# Designing a minibinder against BioD

How can a small helical protein cover a patch of hydrophobic side chains while also satisfying the exposed backbone and charged groups around it? This site on the ATP-dependent dethiobiotin synthetase BioD from Alteromonadales poses that problem for a 92-residue minibinder. All structures and outcomes here are computed predictions, untested by experiment.

Target sequence: MRKYFITGTDTDVGKTVASTALVNAFVAQGSRVVGHKPISAGCEQTDLGLRNEDANLLMAQSNVPLAYELINPFAFREPIAPHIAAQRSAQTITEQELLANYRELMALDIDVLISEGAGGWLLPINSEQVLPDVVQQCAMPIIMVVGMRLGCLNHALLTQQAILASGCHIAGWIANAPETQPFFHENLATLQARIDAPLLGVIPKVASATEAARYLDISLLG

Starting binder: GGDDGDFAGMTKEEFAEVLDELLEKLEDAEEEMEELGDQVDEDTKEALQMAYIEYYYLKIPNDPVEKQIKDLKDFRDAVDDLIERVEEIRNR

A model of the two together, with the target as the first chain:
Amino acid sequence: MRKYFITGTDTDVGKTVASTALVNAFVAQGSRVVGHKPISAGCEQTDLGLRNEDANLLMAQSNVPLAYELINPFAFREPIAPHIAAQRSAQTITEQELLANYRELMALDIDVLISEGAGGWLLPINSEQVLPDVVQQCAMPIIMVVGMRLGCLNHALLTQQAILASGCHIAGWIANAPETQPFFHENLATLQARIDAPLLGVIPKVASATEAARYLDISLLG
Amino acid sequence: GGDDGDFAGMTKEEFAEVLDELLEKLEDAEEEMEELGDQVDEDTKEALQMAYIEYYYLKIPNDPVEKQIKDLKDFRDAVDDLIERVEEIRNR
Repeated sequence: MRKYFITGTDTDVGKTVASTALVNAFVAQGSRVVGHKPISAGCEQTDLGLRNEDANLLMAQSNVPLAYELINPFAFREPIAPHIAAQRSAQTITEQELLANYRELMALDIDVLISEGAGGWLLPINSEQVLPDVVQQCAMPIIMVVGMRLGCLNHALLTQQAILASGCHIAGWIANAPETQPFFHENLATLQARIDAPLLGVIPKVASATEAARYLDISLLG
Repeated sequence: GGDDGDFAGMTKEEFAEVLDELLEKLEDAEEEMEELGDQVDEDTKEALQMAYIEYYYLKIPNDPVEKQIKDLKDFRDAVDDLIERVEEIRNR
């Protein structure tokens, strides 16, 4: 089983655009693929329980049907930091529970697991623990999504340092560029020179996961 | 332009020459945009960014020849679109 954890350089940098594009690209190659959103906030209440739009988009691109709760075990209604939302609903997100969820997914007969984070890399999950500790214990290679906007150089380089300091490695990165950036070419070149991983692609403004996937070269993933 | 217009049957040397010509046109258009300053609209800025995105894919080593030719066509189309937009602004 190939497995990747998708992180972002900040909130709202296009993790879900990139994650759904990755799922789409692997499905197009004939793989059995599961998209996963372990932790989500700002979920909608439905007749079937809390539902998260990112998780729904990932499941729609996935070609292995699984229970929603296996894909999105920690869902919170309030659109705030997940560990705070958990406390406010008398819950605690624990490393032990997340590891159990990953173990269940990794025991499945699937070819690729695409696991999408929440917020940035250093996401607190409770008063003592952070999501990177779980990712490291699962030995998941990281795909870093960079939103090409003001501040992207600093955010990308800091995120890279934090990933490496966590004992993880970066398998690739994706530039998400849905809007214009002054000096885009120079900023892209700067990041290519300083990020120690292959650039999987540059995603412009797109209408679908299928369109986004056309900008990715997943053959660069080892 | 030229015969075929699709770059079919292109040698490695011909590919490199077309790429160099397109990159020069892109850089000239970008320089003209700098001279035009505040006259440049958002659609033209998007066209410039899209041209550089297409150019990135031409720098990926070891792609199949069929993909390289397709990427060159995409880059040409993006550069031609940018040039047309810059000329439209200049003619206002």

Residues numbered up to 92 are the binder's, and all higher numbers are the target's. Each trial mutates the template, meaning the best design so far, and is compared with it.

## Helix 2 and the surface around F184

Trial 1 looks at K12E+I53F+Q68M+K70D. The prediction is greatly reduced binding. Of these positions, only I53 has steady target contacts, fitting against F184, V202 and P204. A phenyl ring may be too bulky there, but the variant cannot be placed reliably on the target, and the other mutations may contribute.

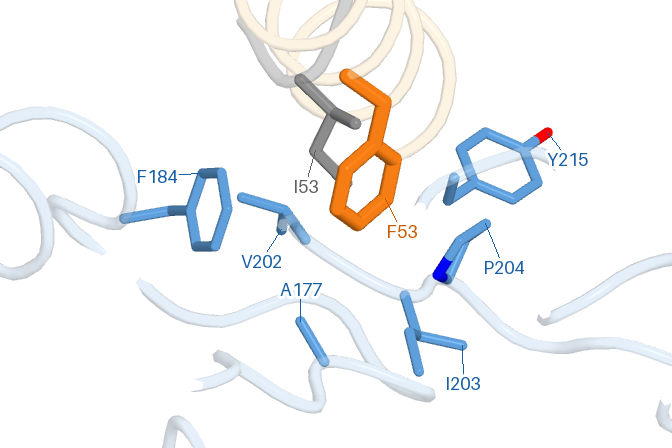
I53F near target F184, V202 and P204, with the old side chain gray, the new one orange and target residues blue. Dashes in these pictures mark polar contacts in a single prediction; the text follows the consensus of the predictions, so the two can differ.

Once E42S+Q49D+I53L+E54A is made in trial 2, the binder is expected to grip far more loosely than the template. Originally, E42 hydrogen-bonds to T180, Q49 bonds to the backbone of E179 and Q181, and E54 grazes Y215. No dependable binding arrangement emerges afterward. Aspartate lacks glutamine's reach and its hydrogen-bond donor, while leucine branches differently from isoleucine, so either could spoil the fit.

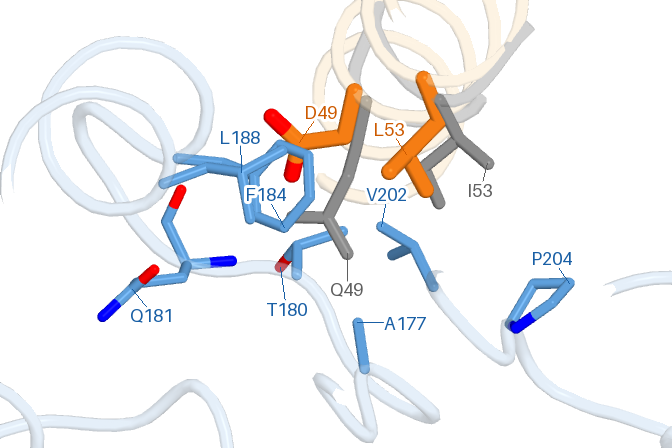
Q49D and I53L near target T180, Q181, F184 and V202, with the variant laid onto the earlier pose.

Should G2D+M10L+Q49E be adopted, as in trial 3, the target is predicted to be held far more weakly. G2 and M10 are loop residues without lasting target contacts, which directs suspicion to Q49. Glutamate keeps its shape but cannot donate a hydrogen bond to a backbone carbonyl. The variant's placement is too uncertain to confirm this explanation.

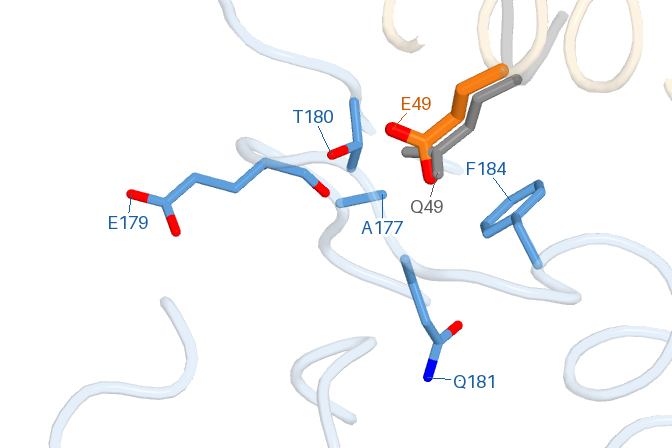
Q49E beside target E179, T180, Q181 and F184.

## The end of helix 2, facing L199 and Y215

In trial 4, the predicted effect of E30H+Y56Q is weaker binding. H30 removes a negative charge near E186 and brushes H185 and E186. Y56 lies against Q192, L199 and V202 and bonds to the L199 backbone, whereas Q56 rests only on L188. Neighboring Y57 also loses its backbone bonds. These losses plausibly outweigh the gains, which include a salt bridge from D71 to R214.

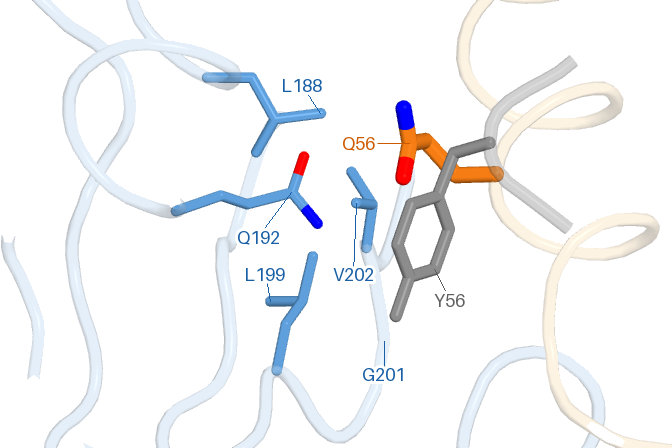
Y56Q among target L188, Q192, L199 and V202.

Trial 5 examines E42Q+I53L+Y57W, and the predicted result is sharply reduced binding. Y57 sits against G201 and Y215 and hydrogen-bonds to the backbone of V202 and Y215. Tryptophan is larger and has no hydroxyl, but I53L is again a suspect, and there is no trustworthy complex to inspect. The starting design remains the template.

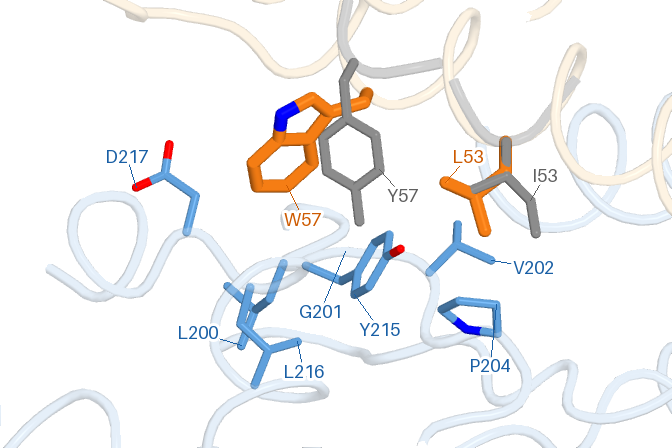
Y57W and I53L near target G201, V202, P204 and Y215.

With A8V+Y57K in place in trial 6, the binder is expected to grip more tightly. Position 8 has no steady target contact either way. K57 gives up tyrosine's backbone bonds and approaches the positive R214, yet still leans on Y215. I53 now packs against Y215, E54 hydrogen-bonds to it, and Y56 trades its L199 backbone bond for one to H185, while E42 and E46 release T180. A flexible lysine may let its neighbors settle around Y215. This variant becomes the template.

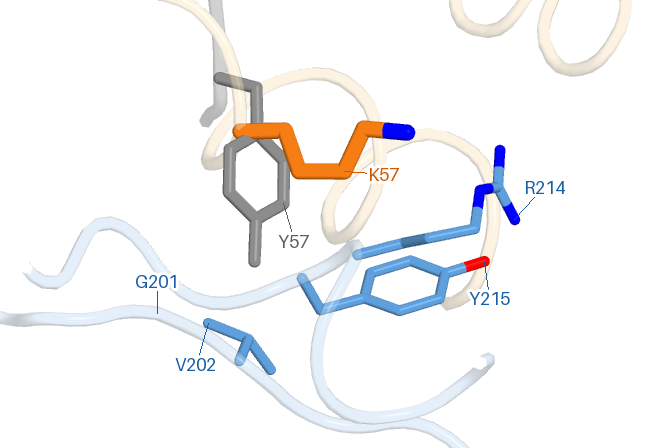
Y57K beside target G201, V202, R214 and Y215.

## Helix 2 along T180, F184 and H185

The expected effect of K45T+Y52G, trial 7, is much weaker binding. T45 meets T180 more fully than lysine does, but glycine erases Y52's packing against F184 and H185. The binder shifts, separating M50 from Y215 and breaking the bond from Y56 to H185. Glycine probably costs both contact surface and helix stability.

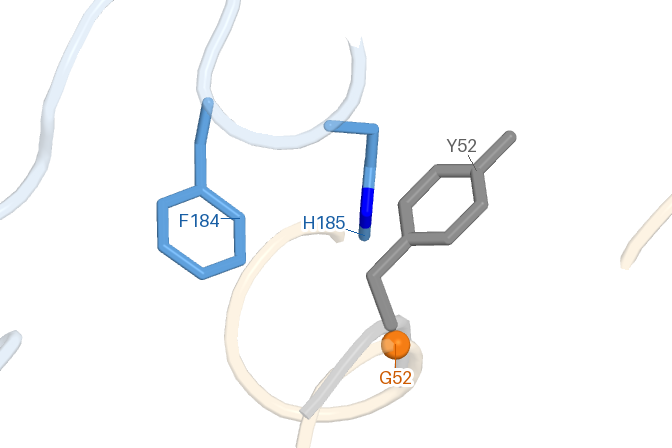
Y52G opposite target F184 and H185.

Trial 8 takes up K45W+I53F+K67N. Predicted binding falls steeply. K45 and K67 only skim T180 and R214, respectively, whereas I53 nestles among F184, V202, P204 and Y215. As in trial 1, a variant carrying F53 finds no reliable placement, which suggests crowding without proving it. The template is unchanged.

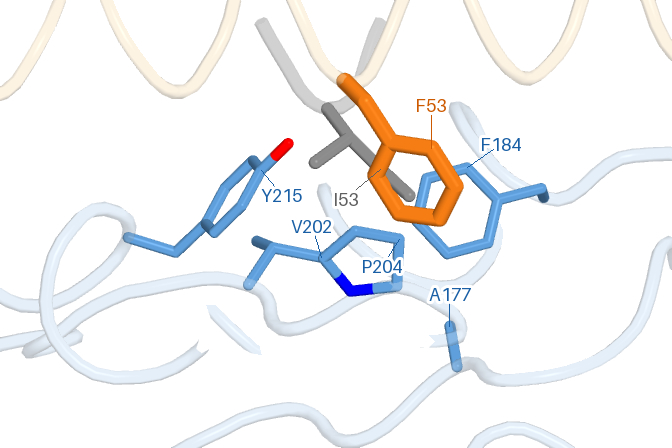
I53F among target F184, V202, P204 and Y215.

## The flanks at E186, R214 and T180

Once E30H+K67E+K70R+D74E is made in trial 9, the modelled grip is tighter than the template's. On helix 3, E74 preserves the salt bridge to R214 and D71 gains one. E67 makes no steady contact but replaces a positive charge near that arginine, while R70 retains one. H30 removes an acid near E186, although E34 now comes close to it. Better overall charge balance is a reasonable inference. All four mutations carry forward, including E30H, which fared differently alongside Y56Q.

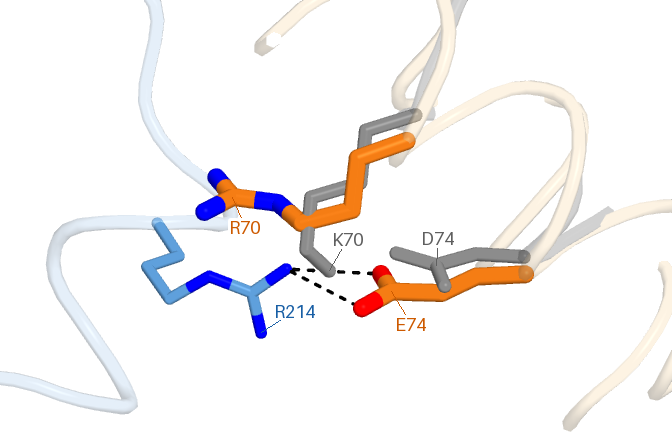
D74E and K70R beside target R214.

Should D43E+K45Y+L58A be adopted in trial 10, the target is expected to be held more tightly. The mutated residues' contacts do not explain this: positions 43 and 58 stay off the target, and Y45 grazes T180 as lysine does. Elsewhere, H30 settles against H185, and Y56 exchanges its H185 bond for packing and hydrogen bonding with Q192. Y52 leaves F184, and K59 loses a salt bridge to D217. The three mutations join the template.

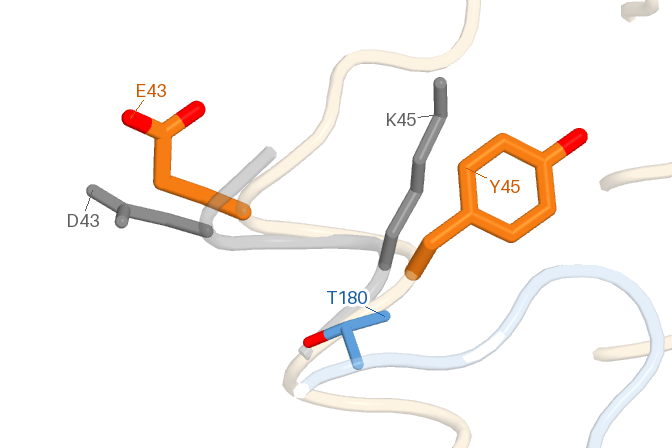
K45Y and D43E shown with target T180.

For trial 11, the computed effect of Q49E+I60A+R70Q is far weaker binding. E49 keeps the backbone bond to Q181 but loses that to E179, consistent with a missing amide donor. The loop residue I60 spans Y215, L216 and D217, whereas alanine reaches only D217. Q70 sheds a repulsive charge but also most of its contact with R214, and E54 loses its Y215 bond. Any of these losses may matter, and the template stands.

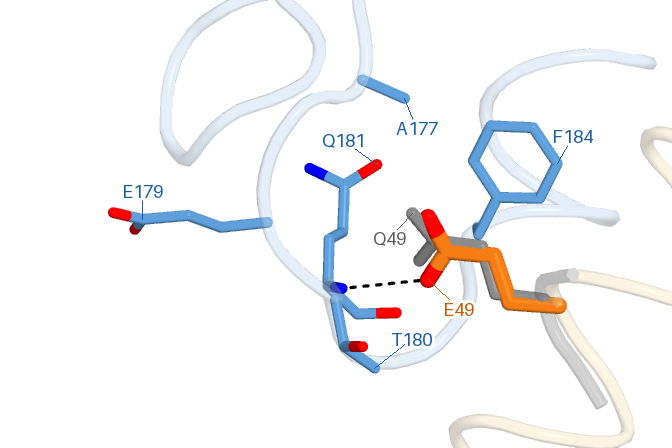
Q49E near target E179, T180, Q181 and F184.

Trial 12 looks at D20Q+D63L+D71N, and the prediction is enhanced binding. Only position 71 engages the target, exchanging its salt bridge with R214 for a neutral hydrogen bond. With E74 already paired to that arginine, an amide may suffice. However, three acids disappear together, so N71 cannot take sole credit. This variant is the new template.

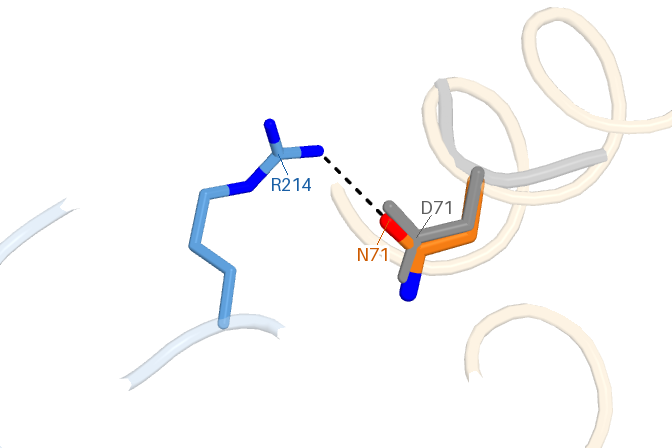
D71N next to target R214.

## Across the interface, from H185 to D217

With Y52L+E54D+E74V made in trial 13, the binder is predicted to grip far more loosely. L52 keeps contact with H185 and adds F184. However, the shorter D54 no longer bonds to Y215, V74 cannot form the R214 salt bridge, and M50 loses its packing against Y215. Losing these anchors seems to outweigh the gains, including a hydrogen bond from H30 to E186. The mutations are dropped.

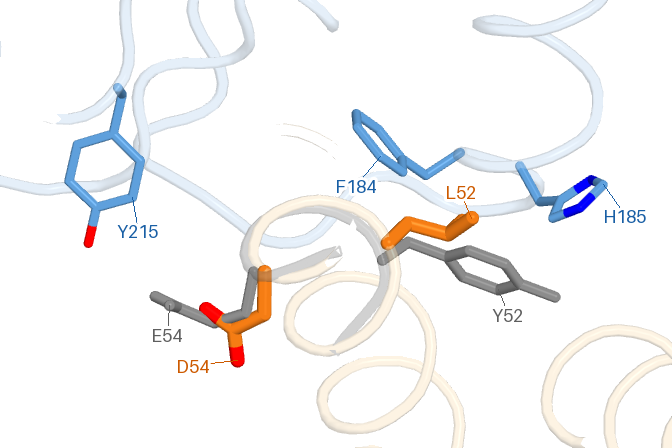
Y52L and E54D with target F184, H185 and Y215.

Should M50Q+Y56N+I60F be adopted in trial 14, the target is expected to be held more weakly. F60 keeps isoleucine's partners, but Q50 only brushes P204 and Y215, where methionine packs. N56 retains V202 while losing tyrosine's reach to L188, Q192 and L199. These amides probably cover the largely nonpolar surface too sparsely, and the template stays.

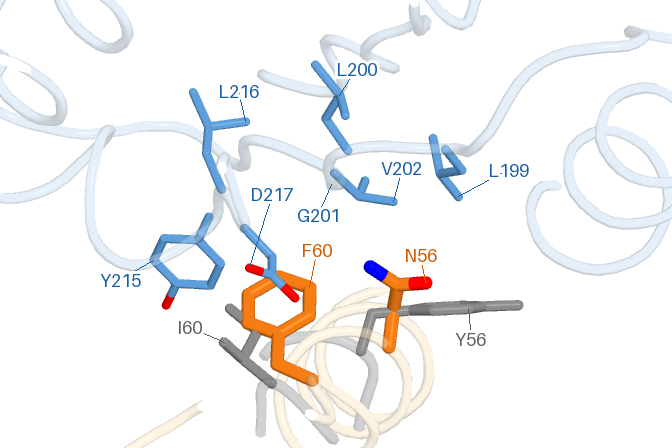
I60F and Y56N near target L199, V202, Y215, L216 and D217.

In trial 15, the likely effect of H30Q+K57Y+N71D+E74D is that predicted binding gets much weaker. Y57 regains its backbone bonds to V202 and Y215, but I53 and E54 lose their hold on Y215, mirroring trial 6. Tyrosine may therefore bond at its neighbors' expense. Q30 also leaves H185, and neither D71 nor D74 engages R214, so the cause may be shared. None of these mutations is kept.

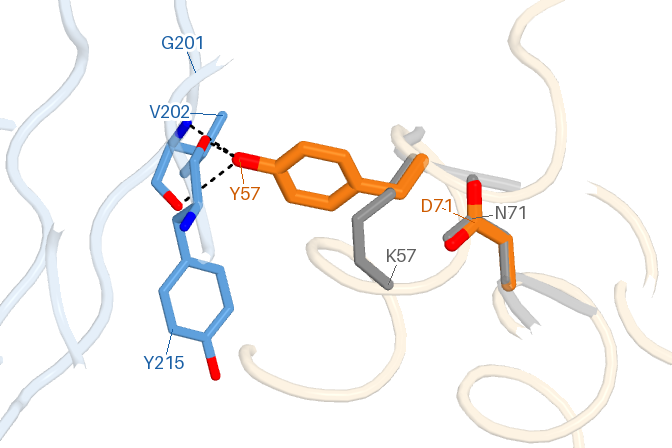
K57Y and N71D with target G201, V202 and Y215, the old binder laid onto the new pose.

## The whole interface

The best design comes from trial 12 and also carries the mutations of trials 6, 9 and 10. Its predicted binding is far better than the starting design's.

Final binder: GGDDGDFVGMTKEEFAEVLQELLEKLEDAHEEMEELGDQVDEETYEALQMAYIEYYKAKIPNLPVEEQIRNLKEFRDAVDDLIERVEEIRNR

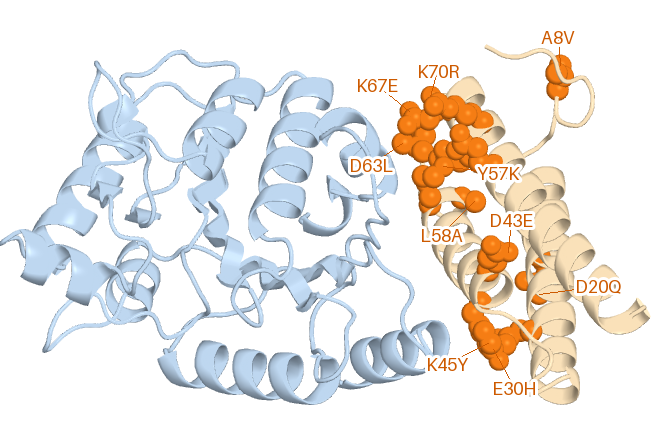
The final complex, with the target pale blue, the binder pale orange and side chains that differ from the start as orange spheres.

Because mutations come in groups, preferences at single positions remain inferences. The predictions favor an interface built on helix 2: an amide at Q49 for the backbone of E179 and Q181, branched I53 among F184, V202, P204 and Y215, and aromatic Y56 across L188, Q192, L199 and V202. Around Y215, they favor nonpolar M50 and I60, flexible K57, and an acid with the reach of E54. On the flanks, they favor the rings of H30 and Y52 against H185, and the long acid E74 with neutral N71 against R214.

The predictions disfavor designs with an acid at 49, phenylalanine or leucine at 53, glycine at 52, an amide at 56, or shortened side chains at 54, 60 and 74. At 57, they prefer designs with lysine to those with an aromatic ring, even though tyrosine hydrogen-bonds directly to the target's backbone.